A single phenylalanine, ringed by binder side chains, marks the centre of this site on the S1 motif domain of the exosome complex exonuclease Dis3 from Schizosaccharomyces pombe.

The target sequence: GQALKGGVAEEDAYVIKVFKNGFVVFIARFGLEGIVYTKSLSSVLEPNVEYVEDEYKLNIEIRDQPKPQTVQIQMFQQVRVRVTTVRDEHSGKQKVQITLV

The starting minibinder, 89 residues long: MNYEQKLFEKLRKYLSPEFVDMLEEIVEDHVRKGRIKSEKNLDKLIENMKNFFGKGFPSGLSPEERKEVLDLVDKIADILKEANKKAKQ

Predicted complex (target, then binder):
Amino acid sequence: GQALKGGVAEEDAYVIKVFKNGFVVFIARFGLEGIVYTKSLSSVLEPNVEYVEDEYKLNIEIRDQPKPQTVQIQMFQQVRVRVTTVRDEHSGKQKVQITLV
Amino acid sequence: MNYEQKLFEKLRKYLSPEFVDMLEEIVEDHVRKGRIKSEKNLDKLIENMKNFFGKGFPSGLSPEERKEVLDLVDKIADILKEANKKAKQ
């Protein structure tokens, strides 16, 4: 895939793997894969996460809001992500960070 | 090489090894291990899979190559549906 020229982009992506604490997304436009951890979906309290392994699904309860919100993430699902590139000064290589929008 | 293995071998011409390994693991879990019990979740998984490939993934394929990929995905979907029926009954 082609690397970003630096900065931030919002892109459509697809879930291609699910674990108990996160999921991997594929961003077709850039040919990029990245891990989104469930902890990154909240800023205050860790989310409650139900991993439904045999359904390739996460049920994620985010508790930062005045009321709980639930996000379901399943294999092949289309999601919207923010892709951020950061340069690692020691290696000189670009580091890609992916978060759910 | 069995039928399923032949499908995945053909897909390796077009998809990254990592992606094909993931698809193969899903089929193995359903067909060999009988792990998926929910028809509703399996149907949603299959629908999402077909929609994903139906958006022209991967890019850069000739019309013949794209037809082959979509045909292979449909066969994988059929395998998943058949395995789910056997697992429930």

That phenylalanine is Phe76, which forms a hydrophobic surface with the target's Ile16, Tyr56 and Met75. The binder covers it with helices 2 and 3, while the loop between them meets the target's acidic Glu53–Glu55 stretch. All contacts and outcomes here are computed from predicted structures of the interface, not measured. Each mutant is made from the incumbent, the best design so far.

## Mutant 1

The binder's Leu45 rests on the target's Tyr56, Met75 and Phe76, and its Lys55 meets Tyr14 and hydrogen-bonds to Gln78. Its Ser38 and Lys44 only graze the target. What does S38A/K44E/L45H/K55N do?

Predicted affinity decreases, and no reliable pose emerges. Polar histidine on a hydrophobic surface is one suspect among the four changes.

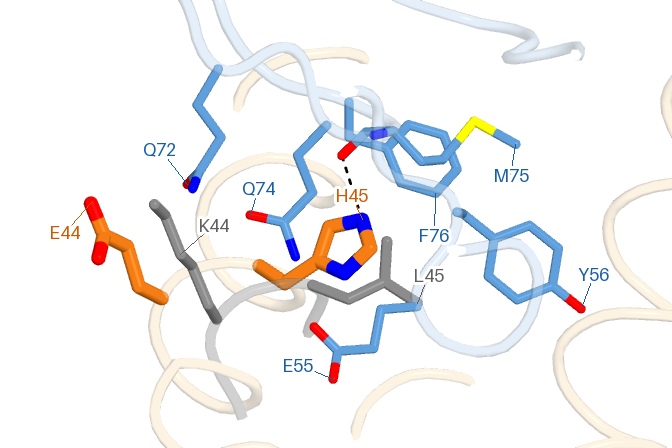
L45H and K44E near target Tyr56, Gln74, Met75 and Phe76, with old side chains gray, new ones orange and target residues blue. These views use one predicted model apiece and draw its polar contacts as dashes; the discussion ignores those that don't recur across predictions.

## Mutant 2

Binder Asn41 lies against target Glu55, and binder Met49 against Phe76. How do the rings of N41H/M49F fare there?

This mutant is expected to be a weaker binder, and its placement is uncertain. Either ring may be too bulky or rigid for its space.

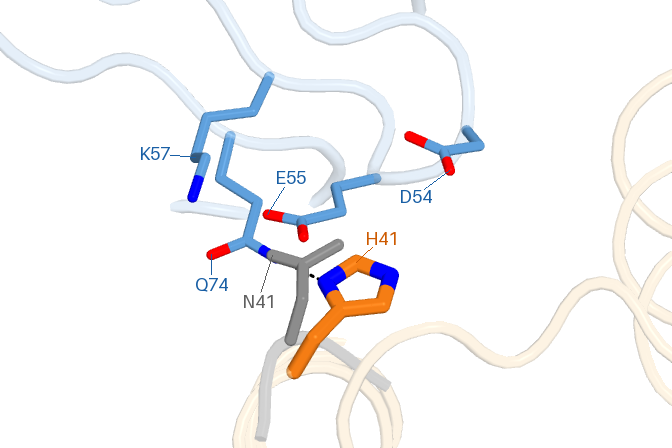
N41H beside target Asp54, Glu55, Lys57 and Gln74.

## Mutant 3

E18T/N41D replaces the binder's Glu18, which has no lasting contact, and Asn41, next to target Glu55. Does relocating a negative charge matter?

Predicted affinity falls. The complex is poorly defined, but aspartate could plausibly be repelled by the target's acidic loop.

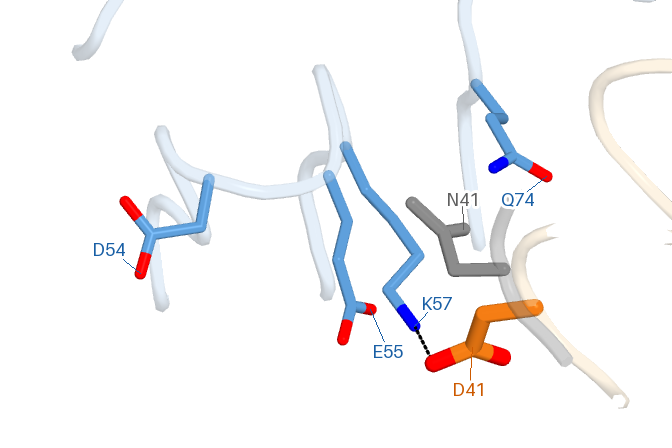
N41D near target Asp54, Glu55 and Lys57.

## Mutant 4

The binder's Met22 and Ile26 both touch target Met75 and Phe76, while its Arg35 meets Asp54 and its Ile36 meets Tyr56. What follows from M22I/I26F/R35K/I36V?

Predicted affinity is about the same, so the start remains the incumbent. The binder's new Phe26 keeps the old partners and Lys35 shifts to target Glu53, but Ile22 retains only target Ile16 and Val36 loses steady contact. Gains and losses may cancel.

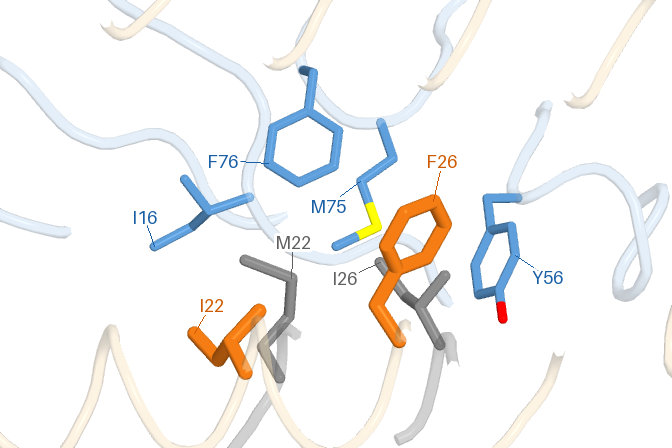
I26F and M22I against target Ile16, Tyr56, Met75 and Phe76.

## Mutant 5

Binder Ile26 spans target Tyr56, Met75 and Phe76, and binder Met49 also touches Phe76. What happens with I26A/M49I?

A weaker binder is expected, with no dependable pose. Alanine probably leaves a gap, though branching at position 49 could also contribute.

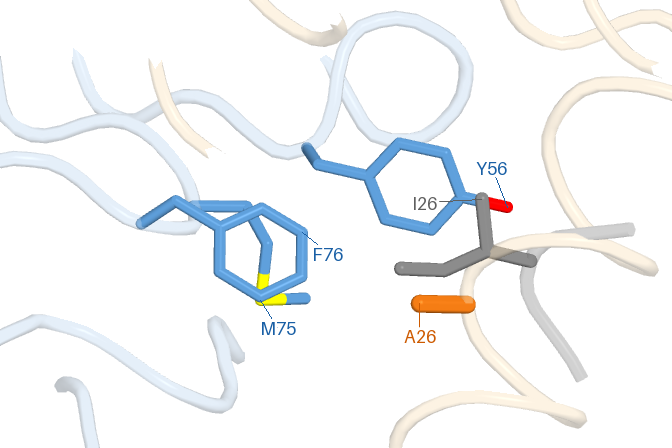
I26A laid onto the earlier design's pose, with target Tyr56, Met75 and Phe76.

## Mutant 6

The binder's Phe19, Leu45 and Phe52 all border target Phe76, while its Glu18 has no steady partner. How does E18N/F19I/L45Y/F52M compare?

Predicted affinity holds level, and the incumbent stays. Tyr45 keeps leucine's contacts and adds target Gln74, Met52 preserves those of phenylalanine, Ile19 keeps only target Ile16, and Asn18 brushes target Glu33. The surface seems to accept several largely hydrophobic shapes.

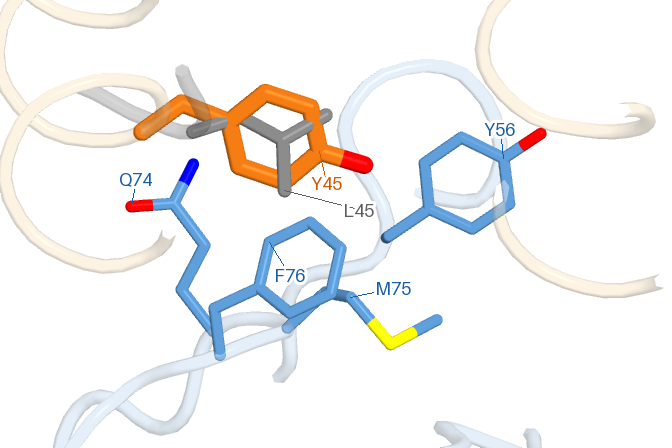
L45Y among target Tyr56, Gln74, Met75 and Phe76.

## Mutant 7

Binder Ile26 sits on the hydrophobic centre, whereas Lys44 skims target Gln72 and Gln74. Where does I26T/K44Y lead?

It leads to lower predicted affinity and an unsettled pose. Threonine is branched like isoleucine but smaller and more polar, so it may cover the centre poorly. The tyrosine's share is unknown.

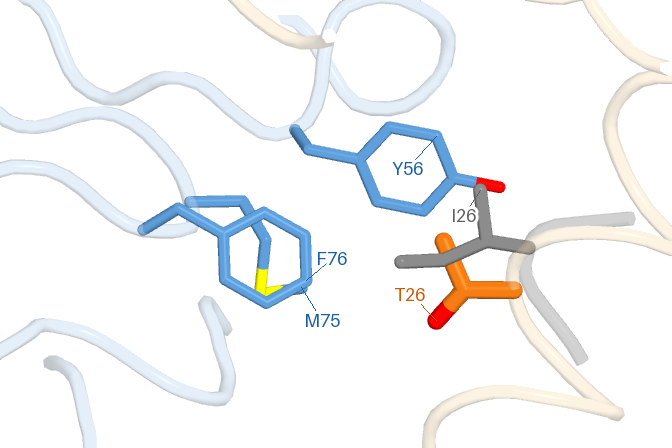
I26T superimposed on the earlier design's pose, beside target Tyr56, Met75 and Phe76.

## Mutant 8

The binder's His30 makes no consistent contact, and its Ile36 leans on target Tyr56. What comes of H30V/I36V?

Expected binding is essentially unchanged, and neither change is kept. Val30 stays off the target and Val36 just reaches target Asp54, suggesting that isoleucine's contact with Tyr56 is dispensable.

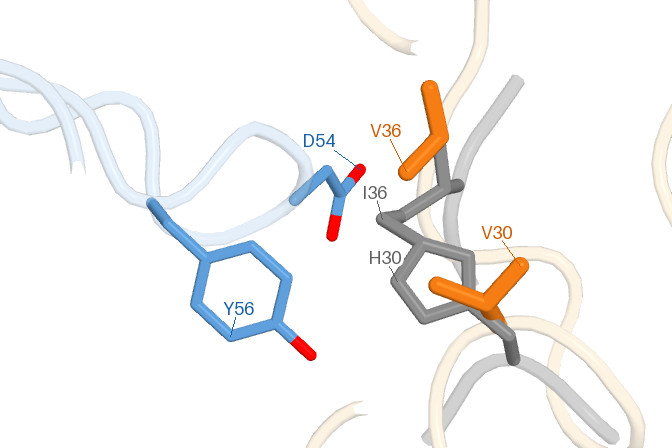
I36V and H30V with target Asp54 and Tyr56.

## Mutant 9

E18A/I26A trims the binder's unengaged Glu18 and its Ile26, which touches target Tyr56, Met75 and Phe76. How does the design respond?

Predicted affinity decreases, and the binder finds no clear position. Both mutants carrying Ala26 lose ground, which points to a need for bulk there.

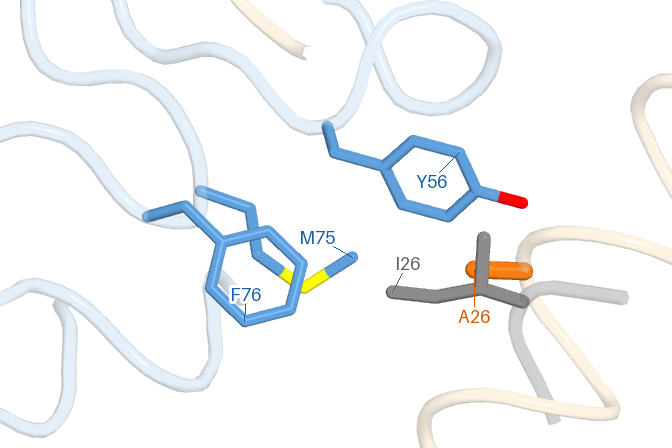
I26A facing target Tyr56, Met75 and Phe76.

## Mutant 10

I26F/K44Q enlarges that same central isoleucine and removes the charge of binder Lys44, at the fringe of target Gln72 and Gln74. What is the effect?

Predicted affinity increases, making this the incumbent. Binder Phe26 covers target Tyr56, Met75 and Phe76, while Gln44 only grazes Gln74. In the binder's loop, Arg35 and Ile36 gain hydrogen bonds to the backbone of target Glu53 and Asp54. The ring may help seat the loop, although its effect is not isolated.

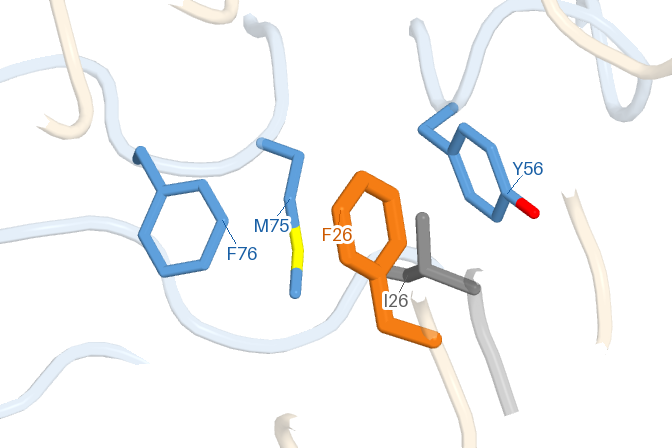
I26F against target Tyr56, Met75 and Phe76.

## Mutant 11

Binder Leu45 now touches target Met75 and Phe76, and binder Phe52 touches Tyr14 and the target's own Phe26. What does L45R/F52Y bring?

Predicted affinity drops sharply, leaving no trustworthy pose. Burying arginine's charge is the likely cost, though the added hydroxyl at 52 may matter too.

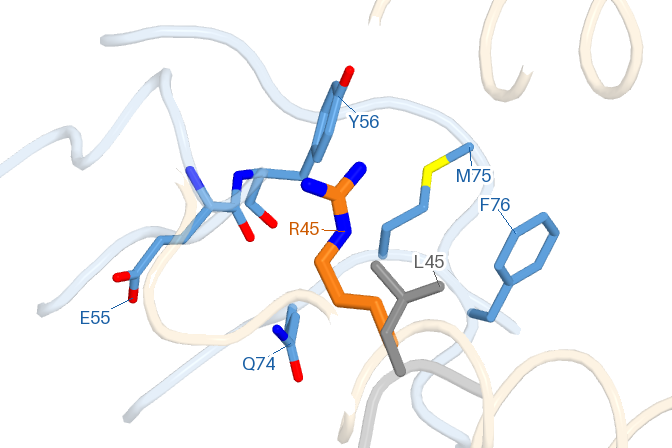
L45R laid onto the earlier design's pose, near target Tyr56, Met75 and Phe76.

## Mutant 12

The binder's Leu23, Phe26 and Asn48 all contact target Phe76, and its Asp29 hydrogen-bonds to target Tyr56. How does L23K/F26L/D29R/N48Q fare?

It is expected to be a far weaker binder and cannot be placed reliably. Lysine beside the hydrophobic centre and the loss of aspartate's hydrogen bond are both plausible causes.

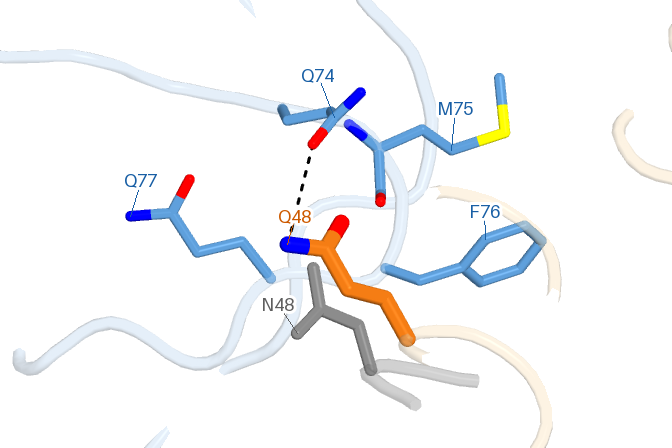
N48Q beside target Gln74, Met75, Phe76 and Gln77.

## Mutant 13

Binder Arg35 forms a salt bridge with target Glu53, hydrogen-bonds to its backbone and to Tyr56, and touches Asp54. Binder Phe57 lies on target Phe26 and Ala28. What happens with R35K/F57A?

Predicted affinity increases greatly, and both changes are carried forward. Lys35 keeps only target Asp54 and Ala57 has no steady contact, but the binder's Asn41 and Asn51 gain hydrogen bonds to target Gln74 and Gln78. Perhaps smaller side chains let helix 3 settle differently. With other contacts also lost, the size of the gain is hard to explain.

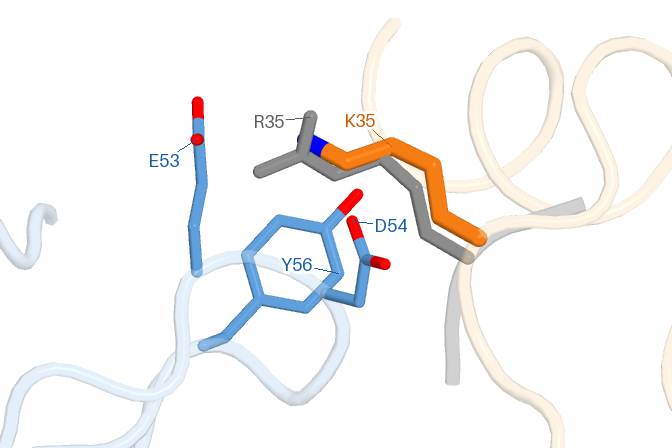
R35K near target Glu53, Asp54 and Tyr56.

## Mutant 14

Binder Asn48 hydrogen-bonds to target Gln74 and lies against Phe76 and Gln77, while binder Gly56 skims target Tyr14, Phe26 and Ala28. What do the aromatics of N48F/G56W do?

A much weaker binder is predicted, without a well-defined pose. Phenylalanine cannot supply asparagine's hydrogen bond, and tryptophan may not fit where glycine does.

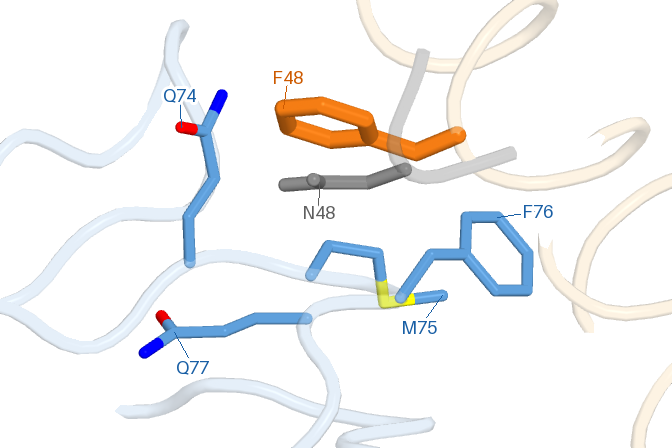
N48F among target Gln74, Met75, Phe76 and Gln77.

## Mutant 15

The binder's Met22, Phe26 and Asn48 surround target Phe76, while its Lys85 is off the interface. Where does M22L/F26I/N48K/K85L land?

Predicted affinity barely moves, so the incumbent stands. Leu22 and Ile26 both reach target Phe76, and Lys48 preserves the hydrogen bond to target Gln74. Binder position 26 apparently need not be aromatic.

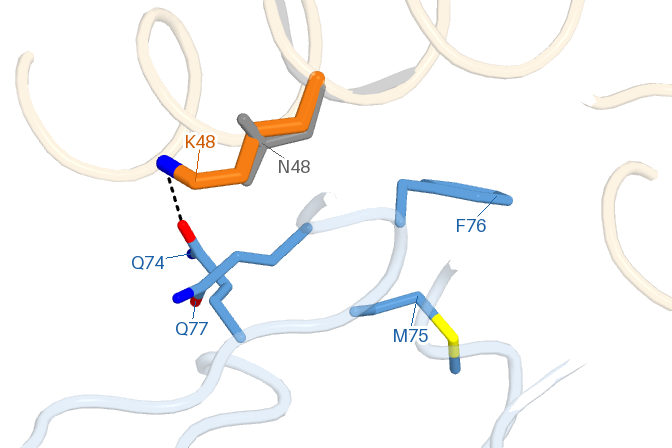
N48K with target Gln74, Met75, Phe76 and Gln77.

## Mutant 16

Binder Phe19 now touches target Phe26, Met22 meets target Ile16, Met75 and Phe76, and Ile36 meets target Tyr56. Binder Glu28 has no regular partner. What results from F19H/M22I/E28D/I36V?

This is expected to be a stronger binder, and it becomes the incumbent. His19 stays on target Phe26, Ile22 keeps target Ile16 and Phe76, and Asp28 remains free. Val36 adds a backbone hydrogen bond with target Asp54, and binder Asn41 gains one to the backbone of Glu55. Closer pairing with that loop may explain the gain, though Ile22 and Val36 bring none in earlier combinations.

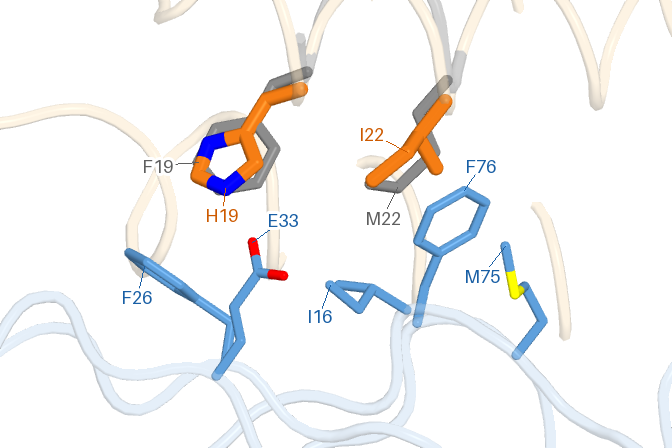
M22I and F19H near target Ile16, Phe26 and Phe76.

## Mutant 17

Binder His19 rests on target Phe26, and binder Asn48 hydrogen-bonds to target Gln74 and the backbone of Met75. How do the glutamines of H19Q/N48Q compare?

Predicted affinity decreases. Gln48 reproduces asparagine's contacts, but Gln19 scarcely reaches target Phe26, and binder Asn41 loses its bond to the Glu55 backbone. The missing ring is a likely cause, though the longer side chain at 48 could also shift helix 3.

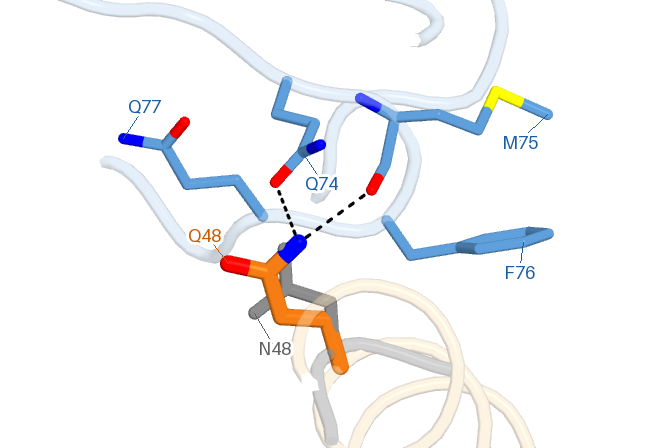
N48Q alongside target Gln74, Met75, Phe76 and Gln77.

## What the target wants

Mutant 16 is the best design overall and is expected to be a far stronger binder than the start. It carries F19H/M22I/I26F/E28D/R35K/I36V/K44Q/F57A.

Its sequence: MNYEQKLFEKLRKYLSPEHVDILEEFVDDHVRKGKVKSEKNLDQLIENMKNFFGKGAPSGLSPEERKEVLDLVDKIADILKEANKKAKQ

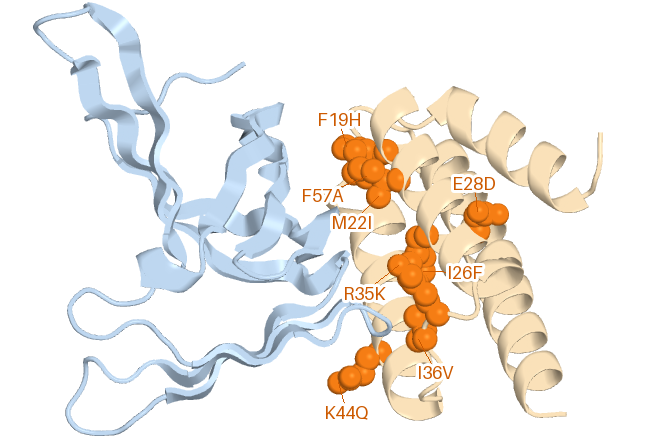
The final complex, with the target pale blue, the binder pale orange and side chains that differ from the start as orange spheres.

The predictions favor a substantial hydrophobic cover over target Phe76 and its neighbours, supplied by the binder's Ile22, Phe26, Leu45, Met49, Phe52 and Phe53. Phenylalanine or isoleucine suits position 26, and histidine or phenylalanine at 19 can rest on the target's Phe26.

Around that centre, they favor hydrogen-bonding groups: binder Asp29 for target Tyr56, Asn41 for Glu55 and Gln74, Asn48 for Gln74 and the Met75 backbone, and Asn51 for Gln78. The backbone of binder Val36 pairs with the target's acidic loop, and Lys35 together with a small Ala57 gives the largest predicted gain.

Because the changes come in groups, the warnings are inferences. The predictions disfavor alanine or threonine at binder position 26, histidine or arginine at 45, histidine or aspartate at 41, replacing the flexible Met49 with phenylalanine or isoleucine, and large aromatics at 48 and 56 together.